User: The target is a thermonuclease family protein from Alphaproteobacteria.

Target sequence: MDFRLLGIDAPEKRQLCGLKAGCWPCGKAAQDFLARALRGSDVQITLVKRRTYGRQVATAAIAGEDLGDRLIAAGLAIPQPQYLKNDPERAARYETSFAAARATSVGMHQGRWIEPARWRRGERLSCERPPSPRG

Starting minibinder: MPERVFLRHATIIDVDGKTLDLPGAIFEIDNDNEPLRNTSFIIVDGYIVYAEVVDGKIVGLKRTERV

Here is the predicted structure of the unmutated complex.
């Protein structure tokens, strides 16, 4: 079964995020964070009626702790409140975790970052662009 | 390349409250060109078994490849 996590967006696999100088692989870090959280765990997956681009949407929890919220709290995802209109408690929880992550400069909040949706459309940080061969 | 992660157990709860228990499930994590996505399946007698879901409802299990 393929599914997307409800109400979050994470950096793409190849996406980099900014630091004071240069970039770091925040997309890979988000993937690695998920892998570490899931390994050897008991996961509860709750399906939702909504589909996004033909994909099933769900929430996931480990030991009662929402996995999407854990990503946001680590600065490895952003909330998508437009998809949480029917789940206002989750929307509020995700926003609280996002604000806390930003306030403590964790994960992608260590520097500048491009929204994953904008990155998918081709936007890049300067540190992501290779030097031009023509100068 | 998707990353495969071995779970101890996965429980899937559909929109009607129907549940499916998948002991020893495997997730594939692949966020290339898509929002974060996950695939879950188990191995039963050397076959991959996964939940078949339509419109948020569990409709059955599929068995695909021998491993």
């Amino acid at each position: 079964m393929d599914f997307r996590l409800l109400g979050i967006d994470a950096p793409e696999k190849r996406q980099l995020c900014g630091l004071k100088a240069g970039c770091w692989p925040c997309g890979k870090a988000a993937q690695d964070f998920l892998a570490r959280a899931l390994r050897g765990s008991d996961v509860q997956i709750t399906l939702v009626k909504r589909r996004t681009y033909g994909r099933q949407v769900a929430t996931a929890a480990i030991a009662g702790e929402d996995l999407g919220d854990r990503l946001i709290a680590a600065g490895l995802a952003i909330p998508q409140p437009q998809y949480l209109k029917n789940d206002p408690e989750r929307a509020a929880r995700y926003e609280t975790s996002f604000a806390a992550a930003r306030a403590t400069s964790v994960g992608m909040h260590q520097g500048r970052w491009i929204e994953p949706a904008r990155w998918r459309r081709g936007e890049r940080l300067s540190c992501e662009r290779p030097p031009s061969p023509r100068g | 390349m998707p990353e495969r992660v071995f779970l101890r157990h996965a429980t899937i709860i559909d929109v009607d409250g129907k549940t499916l228990d998948l002991p020893g499930a495997i997730f594939e994590i692949d966020n290339d060109n898509e929002p974060l996505r996950n695939t879950s399946f188990i191995i039963v007698d050397g076959y991959i078994v996964y939940a078949e879901v339509v419109d948020g409802k569990i409709v059955g299990l599929k068995r695909t490849e021998r491993v």

How does this design sit?

Expert: All structures and binding outcomes here are computed, not measured. The binder's second strand pairs with the target's backbone from Ser41 to Leu47, and its fifth with target Met1 and Phe3. Binder Val5, Leu7, Phe27 and Ile29 cover a hydrophobic patch around target Leu38, while the binder's loop from Asn31 to Glu34 meets target Pro11 to Lys13. This design is the initial baseline, which gives way whenever a candidate beats it.

User: The first candidate changes binder Leu20 to Glu and Phe27 to Arg. Leu20 has no steady contact, while Phe27 rests against target Phe3, Leu38, Val43 and Ile45. Where does it stand against the baseline?

Expert: Behind it in predicted binding. Glu20 also stays clear of the target, and Arg27 keeps only target Leu38. A charge probably suits this hydrophobic patch poorly, though either replacement could contribute.

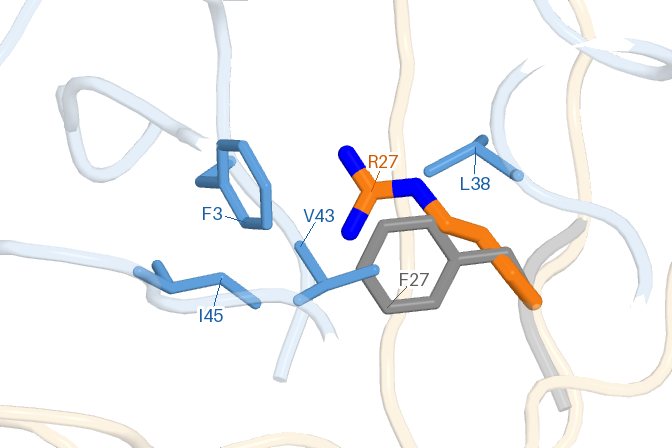
Binder Phe27 to Arg near target Phe3, Leu38, Val43 and Ile45, with the old side chain gray, the new one orange and target residues blue. Dashes in these pictures mark polar contacts in a single prediction; some don't hold up in repeat predictions, and the text doesn't count them.

User: Take Arg8 to Tyr and Ser40 to Phe. Arg8 forms a salt bridge with target Asp42, and Ser40 bonds backbone to backbone with target Met1. Is binding better or worse?

Expert: Neither, as modelled. Tyr8 gives up the salt bridge, while Phe40 reaches target Phe3 and Ile45. The loss and gain may cancel.

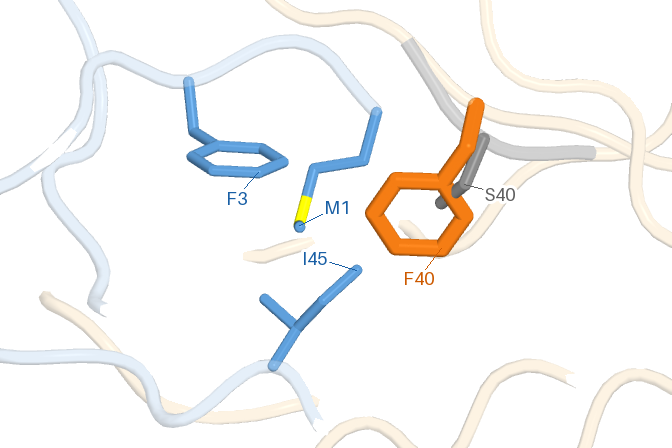
Ser40 to Phe, beside target Met1, Phe3 and Ile45.

User: Would Val5 to Trp with Ala51 to Glu hurt? Val5 nestles against target Ala35, Leu38 and Arg39, and Ala51 grazes target Met1.

Expert: Yes, it is predicted to hurt badly. Trp5 loses target Leu38, and neighboring binder Phe6 loses its backbone bond to target Gly40. Glu51 presses on target Met1. The bulky ring may displace the first strand, but the buried position of a new charge near that methionine is also a possibility.

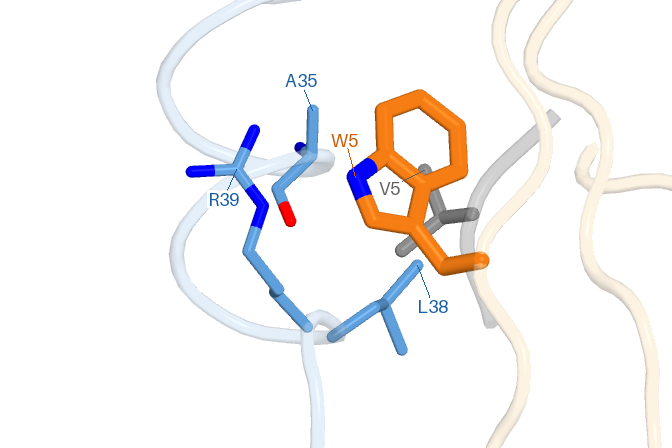
Val5 to Trp, beside target Ala35, Leu38 and Arg39.

User: Where does Asn31 to Tyr with Ser40 to Asp stand? Asn31 hydrogen bonds to the backbone of target Pro11 and Lys13, and Ser40 to that of target Met1.

Expert: Behind the baseline, by prediction. Tyr31 still touches target Lys13 and bonds to target Gln31's backbone, but the original bonds vanish. Asp40 loses its backbone bond too. Loosening either anchor could explain the decline.

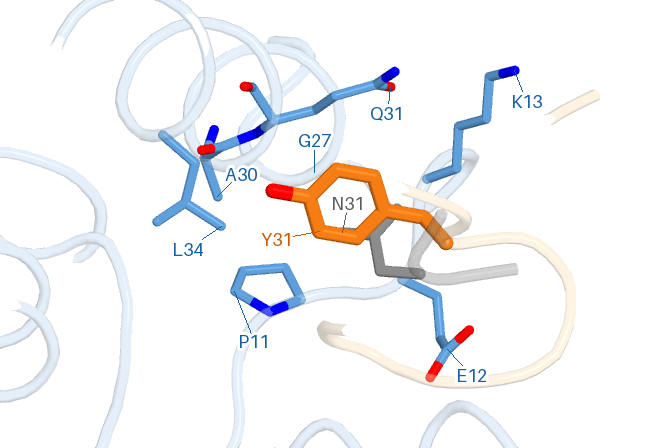
Asn31 to Tyr, near target Pro11, Lys13 and Gln31.

User: Consider Phe6 to Thr and Ser40 to Leu, whose backbones bond to target Gly40 and Met1 respectively. Better or worse?

Expert: Far better in predicted binding, so this becomes the baseline. Both backbone bonds persist, binder Glu3 gains a hydrogen bond to target Gln31, and binder Arg8 settles against target Gly40 and Ser41. These contacts hardly explain so large a gain. Threonine suits strands and leucine suits the hydrophobic surroundings, but neither can claim sole credit.

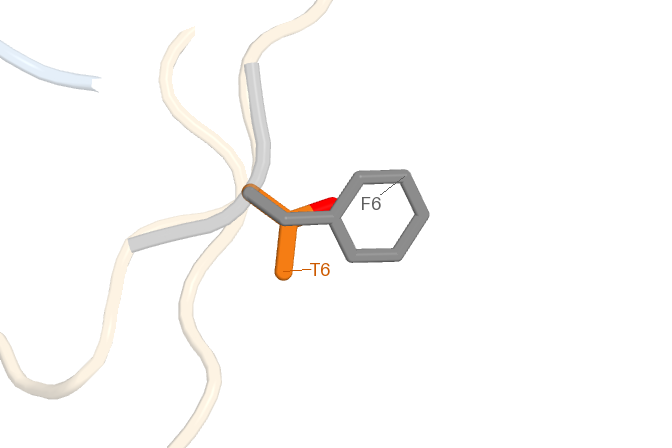
Phe6 to Thr, with no target residue close enough to be drawn.

User: Would Ala10 to Glu with Glu34 to Arg hurt? Ala10 brushes target Val43. Glu34 forms salt bridges with target Arg4 and Arg55, and its backbone bonds to target Glu12.

Expert: Yes, a large loss is predicted. The complex cannot be placed reliably, so the new contacts are unknown. Arg34 would plausibly repel the target's arginines, and Glu10 could crowd a charge against the paired strands.

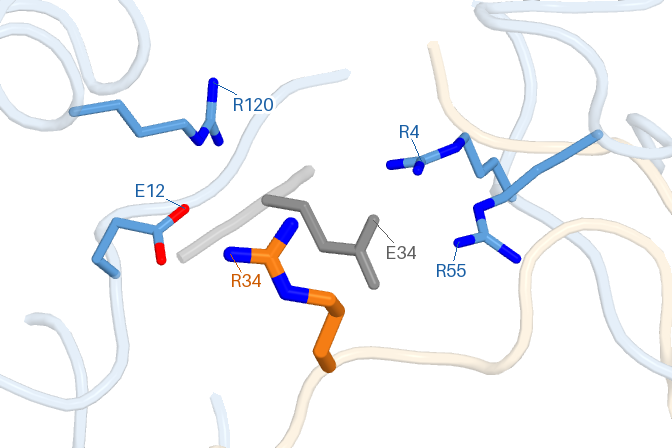
Glu34 to Arg, laid onto the earlier design's pose, near target Arg4, Glu12, Arg55 and Arg120.

User: Where does Leu40 to Ser with Val54 to Glu stand? Leu40 has the backbone bond to target Met1, and Val54 no lasting contact.

Expert: It is predicted to trail the baseline. Ser40 keeps the bond and Glu54 stays off the target, but binder Glu34 and Asn38 lose hydrogen bonds to target Glu12 and Phe3. That suggests leucine is useful at 40, although Glu54 could be unsettling the binder's fold.

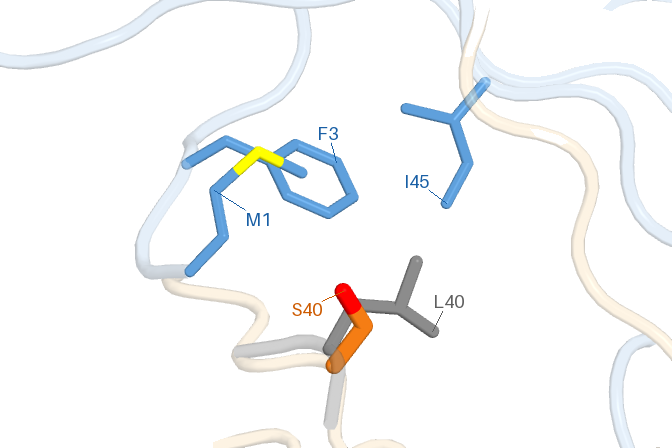
Leu40 to Ser, beside target Met1, Phe3 and Ile45.

User: His9 pairs with the backbone of target Ser41 and Val43, and Glu34 bridges target Arg4 and Arg55. Is His9 to Asn with Glu34 to Asp better or worse?

Expert: Neither; computed binding is about equal. Asn9 preserves the pairing. Asp34 loses target Arg4 and Glu12 but keeps the bridge to target Arg55, which may be enough.

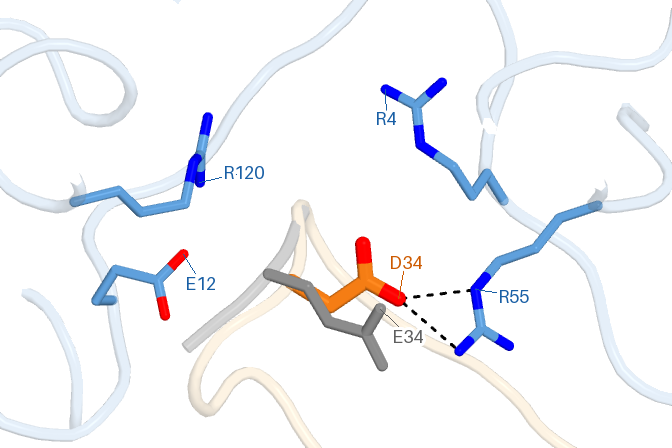
Glu34 to Asp, near target Arg4, Glu12, Arg55 and Arg120.

User: Would Ile29 to Met with Leu40 to Phe hurt? Ile29 lies against target Gln31, Leu34 and Ala35, and Leu40 bonds to target Met1.

Expert: Yes, it is predicted to hurt. Met29 loses target Gln31, and binder Glu3 loses its links to target Gln31 and Arg39. Phe40 again reaches target Phe3 and Ile45, so extra contact is no guarantee. Either side chain may fit less neatly than its branched predecessor.

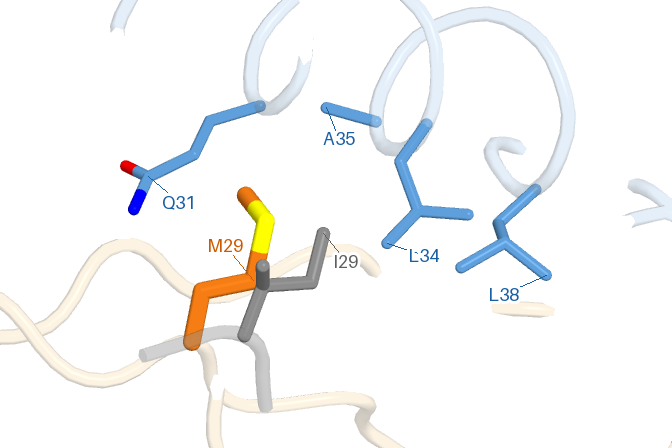
Ile29 to Met, beside target Gln31, Leu34, Ala35 and Leu38.

User: Where does Leu36 to Tyr with Asn38 to Leu stand? Leu36 skims target Phe3, Arg4, Leu5 and Leu34. Asn38 touches target Phe3 and bonds to its backbone through both main chain and side chain.

Expert: Level with the baseline, as predicted. Tyr36 meets target Ala10 and Leu34 and bonds to target Gln31's backbone. Leu38 trades the side-chain bond for contact with target Leu5. Binder Asp32 and Glu34 lose target Lys13 and Arg4 respectively, perhaps offsetting those gains.

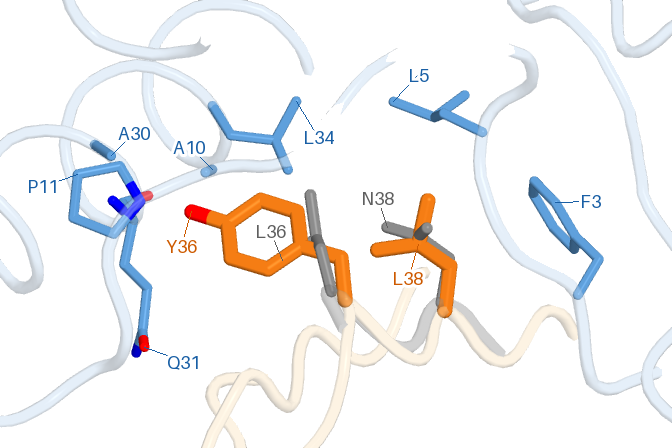
Asn38 to Leu and Leu36 to Tyr, near target Phe3, Leu5, Ala10, Gln31 and Leu34.

User: Now pair Asn38 to Leu with Tyr50 to Lys. Asn38 is bonded to target Phe3, and Tyr50 leans on target Met1. Better or worse?

Expert: Better in predicted binding, making this the baseline. Leu38 keeps the backbone pairing and lies against target Phe3 and Leu5, while Lys50 only grazes target Met1 and Asp2. Binder Phe27 regains target Val43 and Ile45. Tighter hydrophobic packing is a plausible cause, but Leu38 brings no net gain alongside Tyr36, so its partner seems to matter.

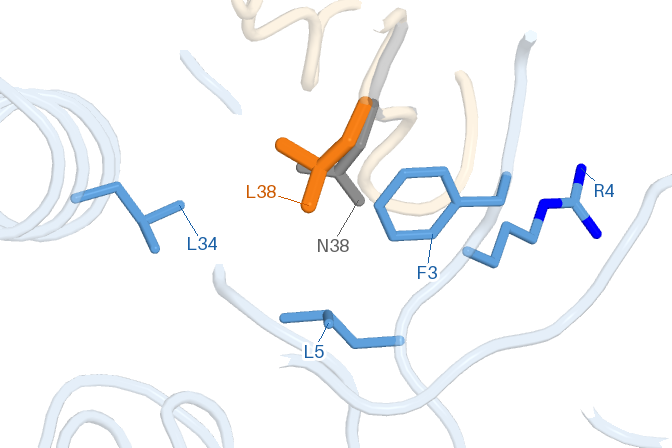
Asn38 to Leu, beside target Phe3, Arg4, Leu5 and Leu34.

User: Would Asp32 to Glu with Arg37 to Lys hurt? Asp32 touches target Lys13 and forms a salt bridge with target Arg14. Arg37 touches target Asp2, close to the like charge of target Arg55.

Expert: No, little effect is predicted. Those contacts survive, and Lys37 also touches target Arg55. Both charges are conserved, which probably explains the tie.

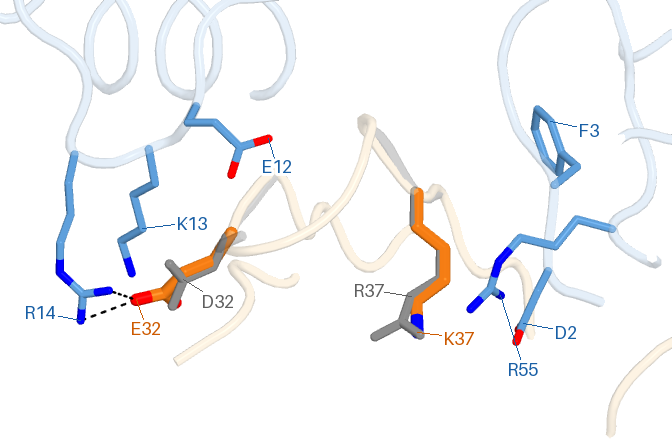
Arg37 to Lys and Asp32 to Glu, near target Asp2, Lys13, Arg14 and Arg55.

User: Where does Arg37 to Lys with Ala51 to Pro stand? Arg37 rests on target Asp2, and Ala51 just reaches target Met1.

Expert: Level in modelled binding. Lys37 again contacts target Asp2 and Arg55, and Pro51 sits more firmly on target Met1. A small, uncharged ring apparently fits there.

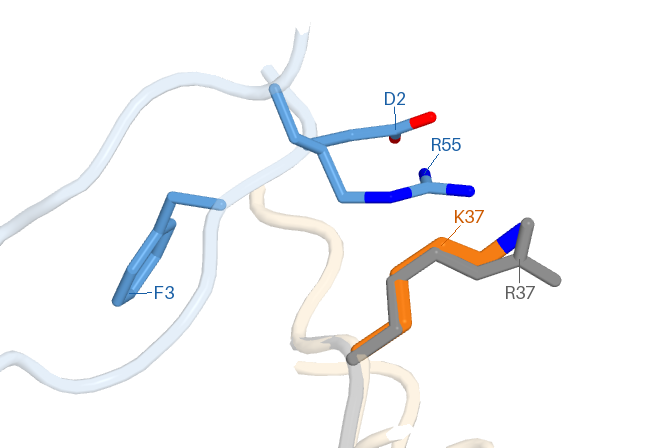
Arg37 to Lys, beside target Asp2, Phe3 and Arg55.

User: Is His9 to Met with Asn31 to His better or worse? His9 pairs with target Ser41 and Val43. Asn31 bonds to target Pro11 and Lys13 and touches target Glu12.

Expert: Neither, by prediction. Met9 keeps the pairing and touches target Asp42. His31, unlike tyrosine, preserves the bonds to both target loop residues, and it adds one to target Gln31. Retaining that anchor may matter more than side-chain identity.

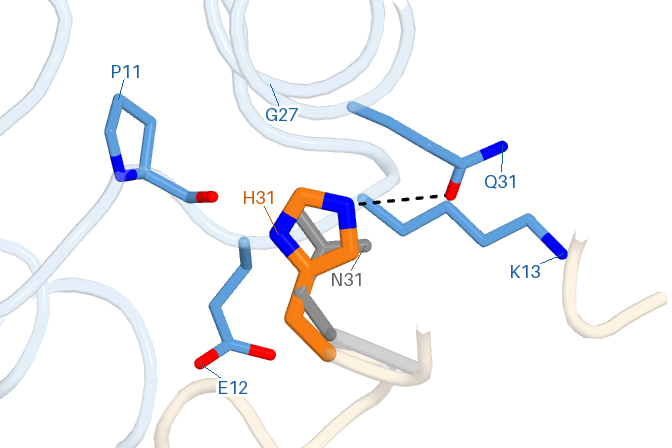
Asn31 to His, near target Pro11, Glu12, Lys13, Gly27 and Gln31.

User: Would His9 to Ser with Asn33 to Asp hurt? His9 has its strand pairing, and Asn33's backbone bonds to target Glu12.

Expert: No real effect is expected. The backbone bonds remain, Ser9 adds a hydrogen bond to target Asp42, and Asp33 a salt bridge with target Arg14. Such polar links may gain little over contact with water.

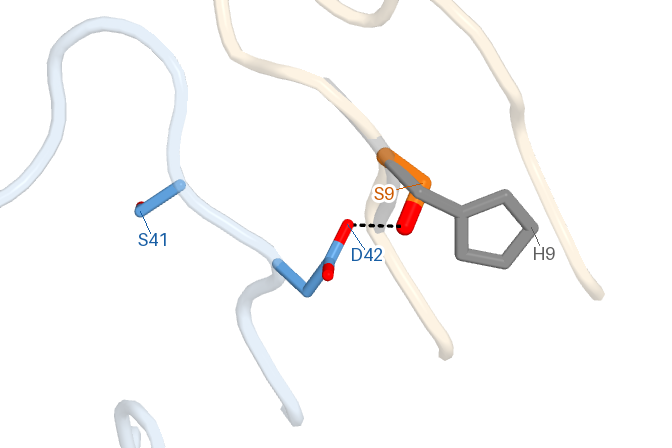
His9 to Ser, beside target Ser41 and Asp42.

User: Where does Glu34 to Asp with Ala51 to Pro stand? Glu34 engages target Glu12 and Arg55, and Ala51 skims target Met1.

Expert: Even with the baseline in predicted binding. Asp34 keeps both interactions, and Pro51 rests on target Met1. The charge at 34 seems more important than its reach.

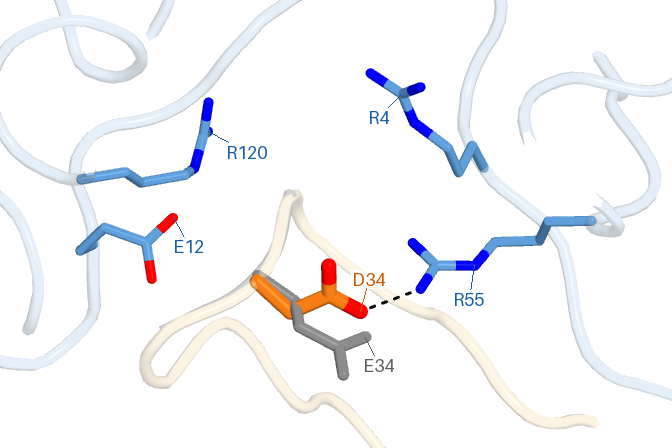
Glu34 to Asp, beside target Arg4, Glu12, Arg55 and Arg120.

User: Binder Met1 bonds through its backbone to target Lys13, and Glu3 bridges target Arg39 while lying near target Asp32. Is Met1 to Val with Glu3 to Asp better or worse?

Expert: Neither; the predictions are about equal. Val1 only brushes target Lys13. Asp3 loses the salt bridge, touches target Gln31 and remains near target Asp32's like charge. The lost links appear dispensable.

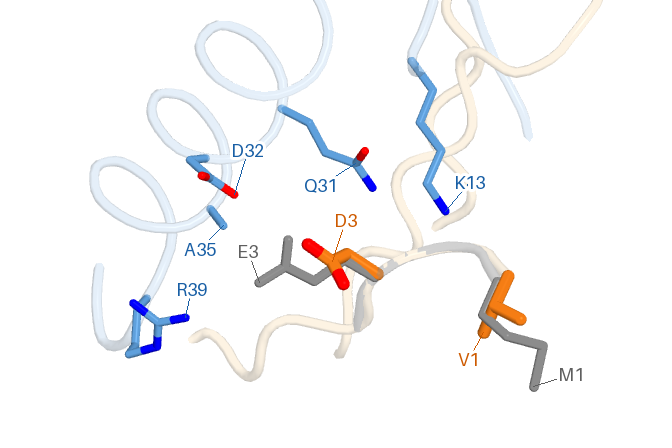
Glu3 to Asp and Met1 to Val, near target Lys13, Gln31, Asp32 and Arg39.

User: Would Ile13 to Leu with Asp32 to Arg hurt? Ile13 touches target Gln44 and pairs with target Ile45 and Leu47. Asp32 contacts target Lys13 and bridges target Arg14.

Expert: No, predicted binding is much the same. Leu13 keeps the pairing and shifts its side-chain contact to target Thr46. Arg32 still touches target Lys13 but loses the bridge, while binder Glu34 regains target Arg4. Even a charge reversal seems tolerable at 32.

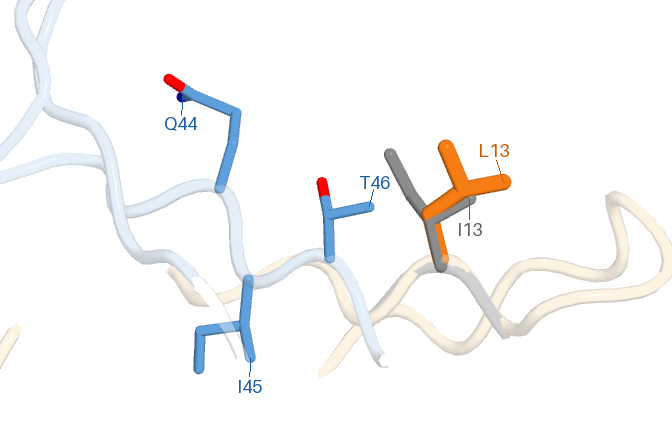
Ile13 to Leu, beside target Gln44, Ile45 and Thr46.

User: Where does Ile29 to Leu with Asp32 to Asn stand? Ile29 lies against target Leu34 and Ala35, and Asp32 engages target Lys13 and Arg14.

Expert: Level, as computed. Leu29 keeps only target Ala35, and Asn32 grazes target Glu12 and Arg14. Again the salt bridge seems optional, and leucine appears an adequate substitute at 29.

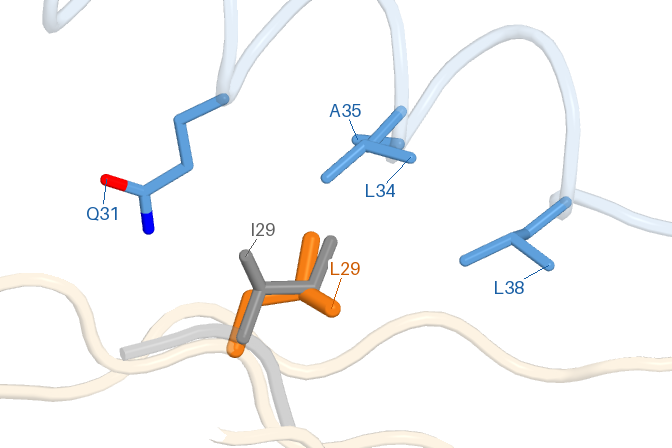
Ile29 to Leu, beside target Gln31, Leu34, Ala35 and Leu38.

User: Which design is best overall?

Expert: The baseline carrying Phe6 to Thr, Ser40 to Leu, Asn38 to Leu and Tyr50 to Lys. Its modelled interface is confident, and its predicted binding is far better than the starting design's.

Final sequence: MPERVTLRHATIIDVDGKTLDLPGAIFEIDNDNEPLRLTLFIIVDGYIVKAEVVDGKIVGLKRTERV

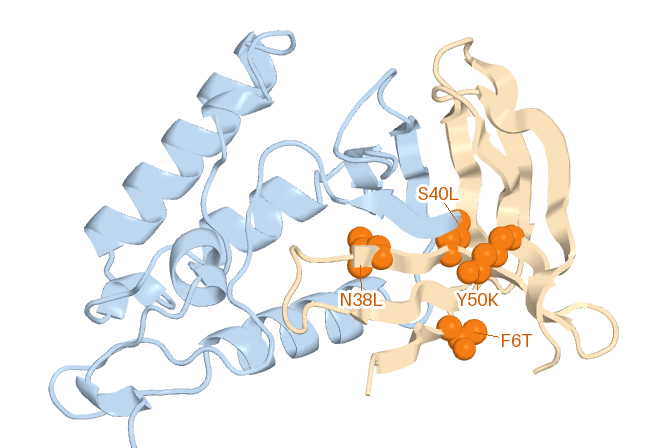
The whole final complex, with the target pale blue, the binder pale orange and side chains that differ from the start as orange spheres.

User: What does this target want from a binder?

Expert: The predictions favor backbone pairing along two edges: binder positions 8, 9, 11 and 13 with target Ser41 to Leu47, and 38 and 40 with target Phe3 and Met1. Between them they favor hydrophobic side chains, with Val5, Phe27 and isoleucine or leucine at 29 facing the target's helix, and Leu38 and Leu40 near target Phe3. Thr6 and Lys50 belong to the favored combinations, though their own contributions are unresolved.

In the binder's loop, they favor asparagine or histidine at 31 to hold the target's backbone, and an acid at 34 facing target Arg55. Binder positions 9 and 32 tolerate varied chemistry, and added polar contacts alone bring little.

The predictions argue against charges at binder positions 10, 27, 40 and 51, arginine at 34, and large aromatics at 5 and 31. Each of those warnings is an inference, since the replacements come in pairs.